Engineer: A phenylalanine on a loop of this target, a DUF615 domain-containing protein from a Pseudomonadota bacterium, meets both helices of our 66-residue minibinder.

The target sequence is MTENISRTQQKRQAKGIEELSHELTELPPADLARLPCDDFLRTEIRLARQLKGGAKKRQIKHIAKELRHQSVDELLTFLAERKGSRLQKDRDTRQLEILRDQIIQDAIDCYNDRVDQFAYFTLESELPSLDHAAKLLPDLPKNEILRAAENFAATRKPNYSREIFRILKASADKKKFSNDHEE

The starting binder is SNKEEIEEIKEELKSIARKIASIEKDIQQEIQDSDDDEEIEKKSDILSFLFKIIQIIFLILEKLSQ

Here is the predicted structure of the unmutated complex.
């Protein structure tokens, strides 16, 4: 089992989407033309390829912001198929990390909105990212994830981000076991 | 009148809540910029405390609006 690197570099929990965005800007033009994305996103990625230094970093963050609120499943599949099947474990782990990051971002957005409403904060509404994750992972314990995401948004303690990933991983492992032992 | 005093209290509480939220944003930025796990934990505890305070302010505002 490969240990995840800690700690000081992963503490912000948004690196998965930013790393994906950077990787998309490194695609050769032929691969970018075949990337399963809409024309708007493809143009934003192509723009980042033309930029350097701080401007490129800002464009990559802009792409990451766009990716926070949409499914990246087809993008990850495309990238994994380019690299070959030996990276299937890496693809599955990246998918779960990105799902975690999207759930956290939705929770942070809700948290930031509470002041404008002067309203007691709790995540009682459905999060689009959590609904997406639940479609991919049957029997996902949504309330446990909501409570961890709520606590992360309010305190930024990394243990809550790790808890979300652990819950997603457990559900993903259960799905894989069930598929292998049908009926 | 009591009604006018309640509205003044509500506005003061809103002002305090905005100041607390501003402090929260500063601490969140400091956490994002930090490489020190102990510093992050200390600041996260401060965020937890501020969160509890601002939540109480919002509950009071809700009650005063009934």
């Amino acid at each position: 089992m490969t240990e995840n690197i800690s700690r000081t570099q992963q503490k912000r929990q948004a690196k998965g989407i930013e790393e994906l965005s950077h990787e998309l800007t490194e695609l050769p033009p032929a691969d970018l033309a075949r990337l399963p994305c809409d024309d708007f996103l493809r143009t934003e990625i192509r723009l980042a390829r033309q930029l350097k230094g701080g401007a490129k970093k800002r464009q990559i963050k802009h792409i990451a912001k766009e990716l926070r609120h949409q499914s990246v499943d087809e993008l990850l599949t495309f990238l994994a198929e380019r690299k070959g099947s030996r990276l299937q474990k890496d693809r599955d782990t990246r998918q779960l990390e990105i799902l975690r990051d999207q759930i956290i971002q939705d929770a942070i957005d809700c948290y930031n909105d509470r002041v404008d409403q002067f309203a007691y904060f709790t995540l009682e509404s459905e999060l689009p990212s959590l609904d997406h994750a639940a479609k991919l992972l049957p029997d996902l314990p949504k309330n446990e994830i909501l409570r961890a995401a709520e606590n992360f948004a309010a305190t930024r303690k990394p243990n809550y981000s790790r808890e979300i990933f652990r819950i997603l991983k457990a559900s993903a492992d259960k799905k894989k076991f069930s598929n292998d032992h049908e009926e | 009148s009591n009604k006018e005093e309640i509205e003044e209290i509500k506005e003061e509480l809103k002002s305090i809540a905005r100041k607390i939220a501003s402090i929260e944003k500063d601490i969140q930025q400091e956490i994002q910029d930090s490489d020190d796990d102990e510093e992050i934990e200390k600041k996260s505890d401060i965020l937890s405390f501020l969160f509890k305070i601002i939540q109480i302010i919002f509950l009071i505002l809700e009650k005063l609006s009934q």

Analyst: That is the target's F118, in a loop running through A119, Y120 and F121. The binder also meets a target stretch from A154 to K157. All the complexes are modeled, so structures and binding outcomes alike are predictions, not measurements.

Engineer: We compare each mutant with the reference, the best design so far. What does Q55Y do on binder helix 2?

Analyst: Predicted binding is greatly reduced. Q55 lies against target Y120 and F121 and hydrogen bonds to the F121 backbone. The mutant cannot be placed reliably, so its contacts are unknown, but a bulky ring may be a poor substitute for that amide.

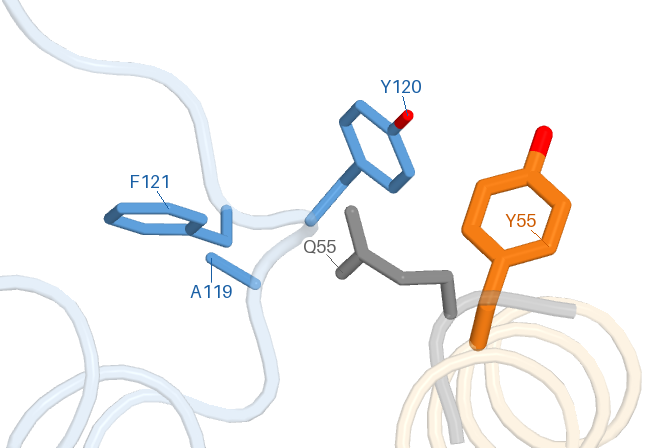
Q55Y beside target A119, Y120 and F121, with the old side chain gray, the new one orange and target residues blue. Each close-up shows one of several predicted models, with close polar atoms joined by dashes; only those that persist from model to model count as bonds in the text.

Engineer: And F51H, on the same helix?

Analyst: Predicted affinity increases. F51 touches target Y111, F121 and A154. Histidine no longer reaches F121, but keeps the others and adds a hydrogen bond to Y111, while binder S48 settles against target T155. A ring that can also hydrogen bond seems to suit this spot. This mutant becomes the reference.

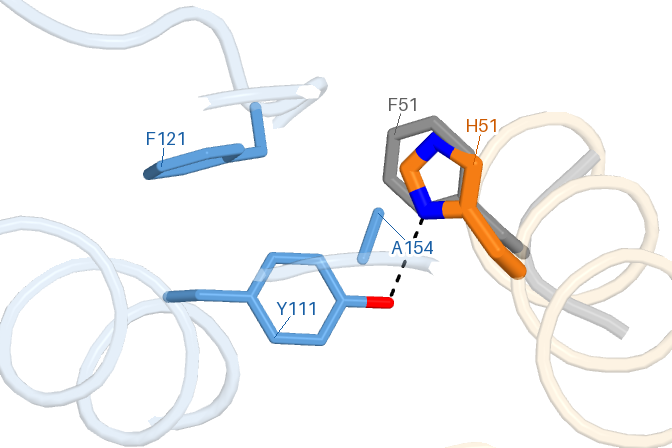
F51H with target Y111, F121 and A154.

Engineer: What about Q28H, on helix 1?

Analyst: Predicted binding is reduced. In the reference, Q28 rests on target R156 and hydrogen bonds to N112. Histidine stays on R156 and bonds to it instead of N112. The ring may fit less well than a flexible amide, so the reference stands.

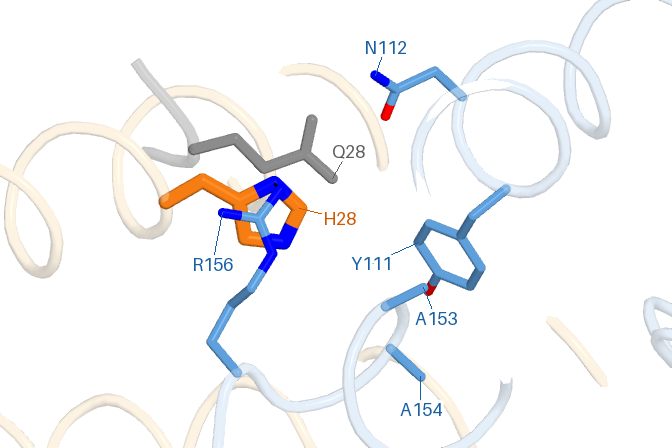
Q28H with target Y111, N112, A153, A154 and R156.

Engineer: How does L47N fare, on helix 2?

Analyst: Predicted affinity decreases sharply. L47 nestles against target T155 and R156. Asparagine trades that for a hydrogen bond to the A154 backbone, and binder A21 and I54 lose target V115 and R114, respectively. The new bond apparently cannot repay the lost nonpolar packing.

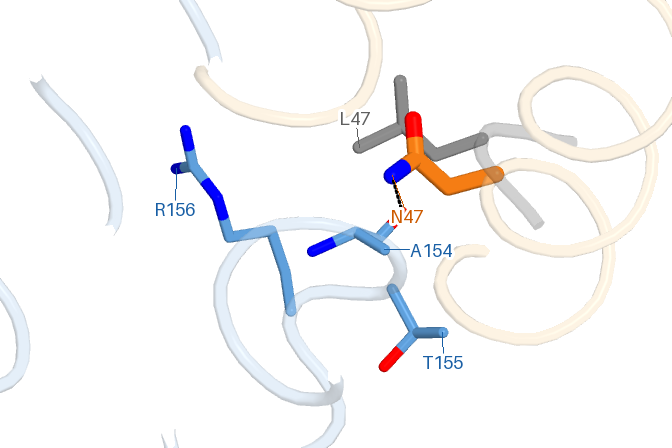
L47N with target A154, T155 and R156.

Engineer: And L47R?

Analyst: Here too, predicted binding is much reduced. Arginine touches target R156 and bonds to the A153 and A154 backbone, but loses T155 and brings its positive charge close to that of R156. Binder E24 also loses its salt bridge to target R114. Repulsion may compound the loss of leucine's fit, and L47 stays.

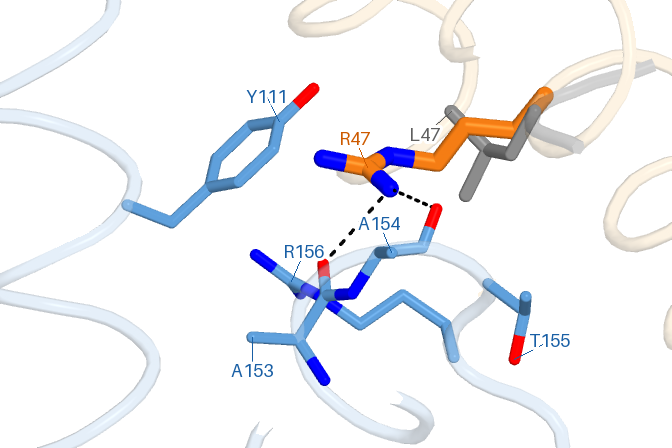
L47R with target Y111, A153, A154, T155 and R156.

Engineer: What happens with A17V, on helix 1?

Analyst: Predicted binding is improved. Both residues touch target F118, and the larger valine probably covers the ring better. Binder H51 also gains contact with target F121. The gain comes although binder A21 leaves V115, I31 leaves R156 and E24 loses its salt bridge to R114. The reference now carries F51H and A17V.

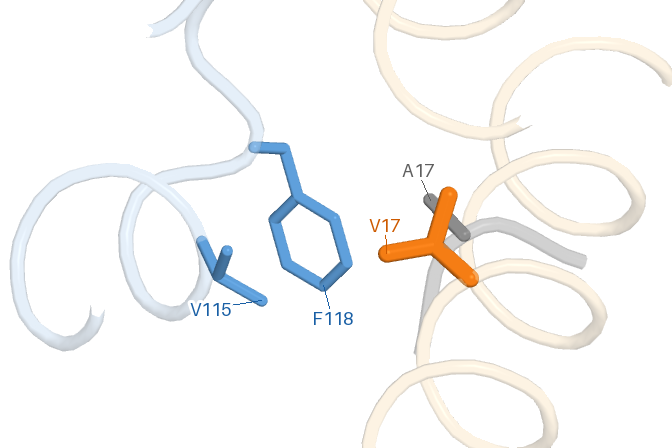
A17V with target V115 and F118.

Engineer: What does Q28R do?

Analyst: Predicted affinity decreases. Like glutamine, arginine lies against target R156, but it puts like charges together, and the binder shifts. Repulsion is a plausible cause.

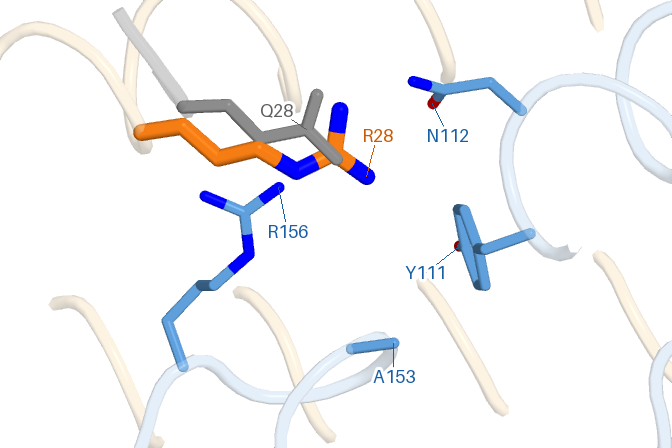
Q28R with target Y111, N112, A153 and R156.

Engineer: And Q55F?

Analyst: There is a large decrease in predicted affinity. Phenylalanine keeps target Y120 but loses F121, backbone hydrogen bond included. The binder moves, and its H51 leaves F121 too. New contacts, including a salt bridge from binder K25 to target D116, do not compensate. Together with Q55Y, this suggests that the amide anchors the loop in a way these rings cannot.

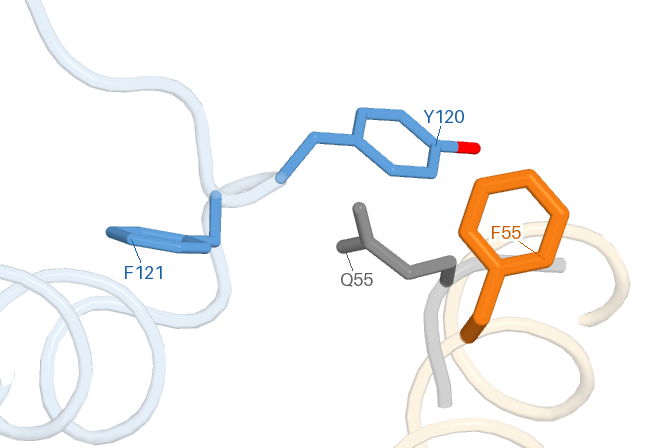
Q55F with target Y120 and F121.

Engineer: What about F58L, further along helix 2?

Analyst: Predicted binding is strongly reduced. Leucine touches the same target residues as phenylalanine: V115, F118, A119 and Y120. Yet the binder repositions, and its Q28, I40 and S44 lose their links to target R156, P158 and the T155 backbone. The broad, flat ring may set the angle of the whole helix.

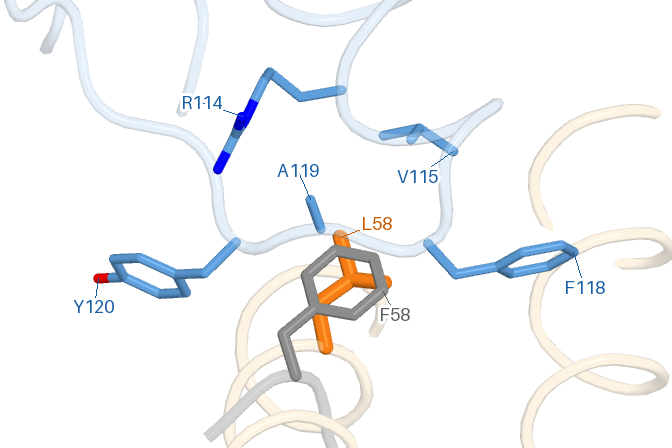
F58L with target R114, V115, F118, A119 and Y120.

Engineer: And L61W, near that helix's end?

Analyst: Predicted affinity decreases steeply. L61 only grazes target F118, and tryptophan finds no lasting contact. The binder shifts, pulling its H51 and Q55 off target F121. Perhaps the larger ring cannot be accommodated in the original orientation.

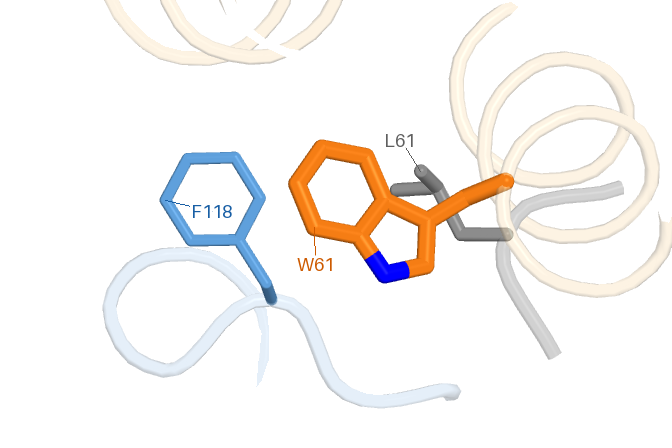
L61W with target F118.

Engineer: How does Q28F compare?

Analyst: It leaves predicted binding reduced. Phenylalanine rests on target R156 just as glutamine does, so the contacts do not explain the loss. Histidine and phenylalanine carry little or no charge, so repulsion cannot be the whole story at this position. Q28 stays.

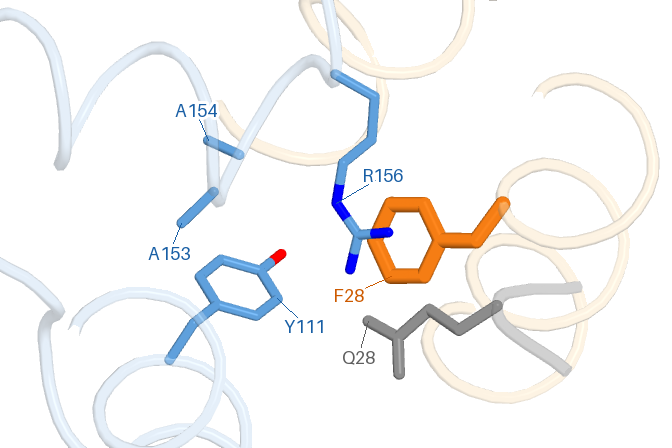
Q28F with target Y111, A153, A154 and R156.

Engineer: What does D45E do, on helix 2?

Analyst: Predicted binding is essentially unchanged. Either acid forms a salt bridge with target K157, whose flexible side chain can probably adjust to the extra length. The reference keeps D45.

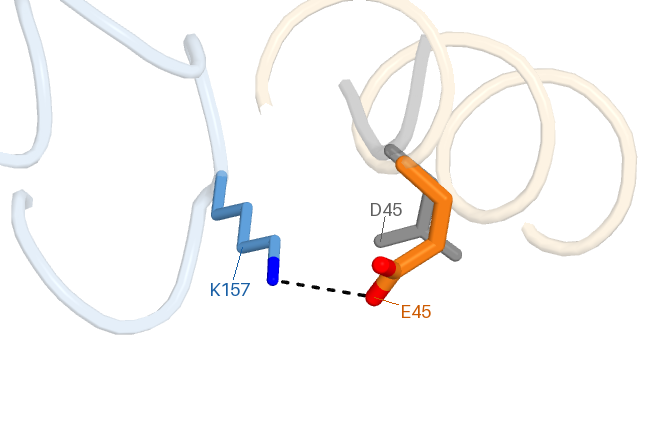
D45E with target K157.

Engineer: And D35Q, in the loop between the binder's helices?

Analyst: Predicted affinity stays about the same. D35 only brushes target Q9 in the reference, and glutamine has no stable partner. There seems to be little to lose here, and the mutation is not kept.

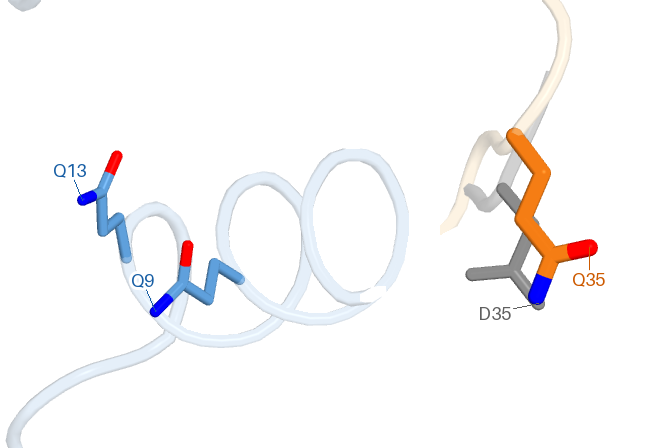
D35Q with target Q9 and Q13.

Engineer: What about K14Y, on helix 1?

Analyst: Predicted binding is markedly reduced. Tyrosine touches target F118, as lysine does, but the binder moves. Its V17 loses F118, H51 loses F121, and Q55 loses its bond to the F121 backbone. Pairing the rings appears to disturb the wider hold on the loop.

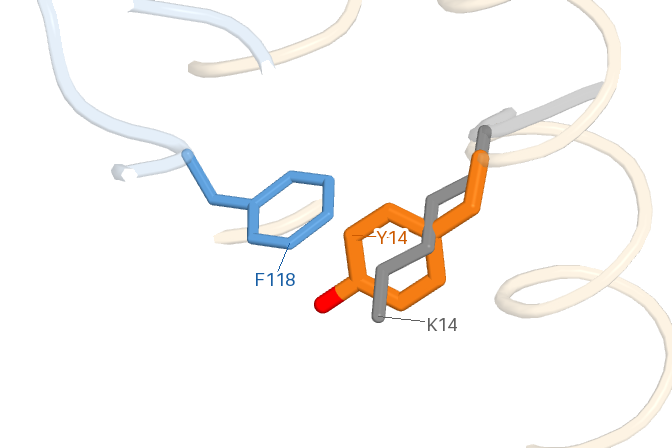
K14Y with target F118.

Engineer: And L47G?

Analyst: A large decrease in predicted affinity follows. With no side chain, the packing against target T155 and R156 disappears. The binder shifts, its S44 loses the bond to the T155 backbone, and H51 leaves F121. Glycine may also loosen the helix, but all three replacements point to a need for leucine's nonpolar bulk.

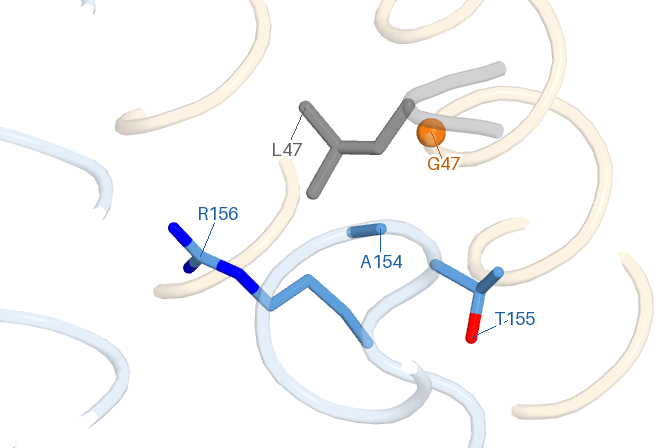
L47G with target A154, T155 and R156.

Engineer: What happens with K14L?

Analyst: Predicted binding is substantially reduced. Leucine also keeps contact with target F118, but the binder slides, taking its R18 off F118, I40 off P158 and H51 off F121. With tyrosine faring similarly, lysine's slender chain or charged tip may matter, although the contacts do not say which.

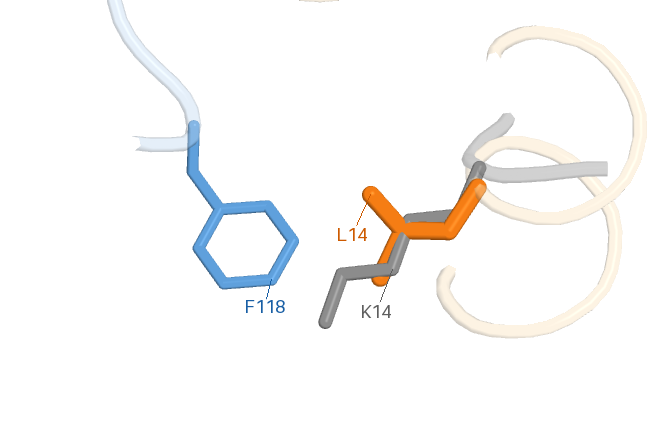
K14L with target F118.

Engineer: Which design is best overall?

Analyst: The one carrying F51H and A17V. Its predicted binding is greatly improved over the start, and its interface is modeled with confidence.

Its sequence is SNKEEIEEIKEELKSIVRKIASIEKDIQQEIQDSDDDEEIEKKSDILSFLHKIIQIIFLILEKLSQ

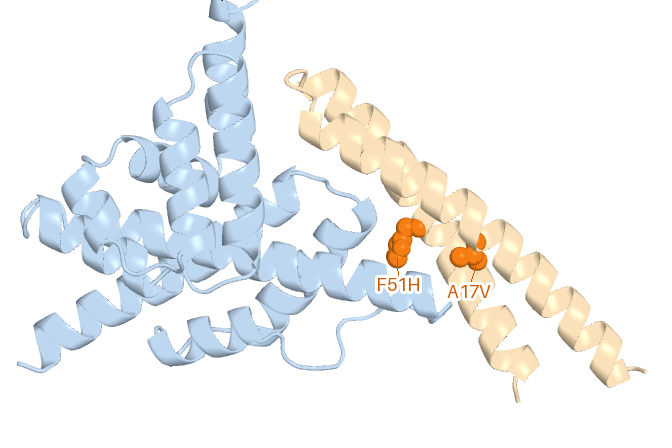
The whole final complex, with the target pale blue, the binder pale orange and side chains that differ from the start as orange spheres.

Engineer: So what does this target want from a binder?

Analyst: The predictions favor a binder that holds both target loops at once. Around target F118, they favor a small branched valine at binder position 17, lysine at 14 and a phenylalanine ring at 58. They prefer histidine at 51, bonding to target Y111, and glutamine at 55, bonding to the F121 backbone.

At the other loop, they favor leucine at 47 against target T155 and R156, with glutamine at 28 alongside. Either acid at 45 serves target K157, and position 35 appears to matter little.

They disfavor aromatic rings at 14, 28 and 55, tryptophan at 61, leucine at 14 or 58, and arginine beside target R156. They also warn against giving up the packing at 47, even for new backbone hydrogen bonds. Keeping a local contact is not enough if the rest of the binder slips out of place.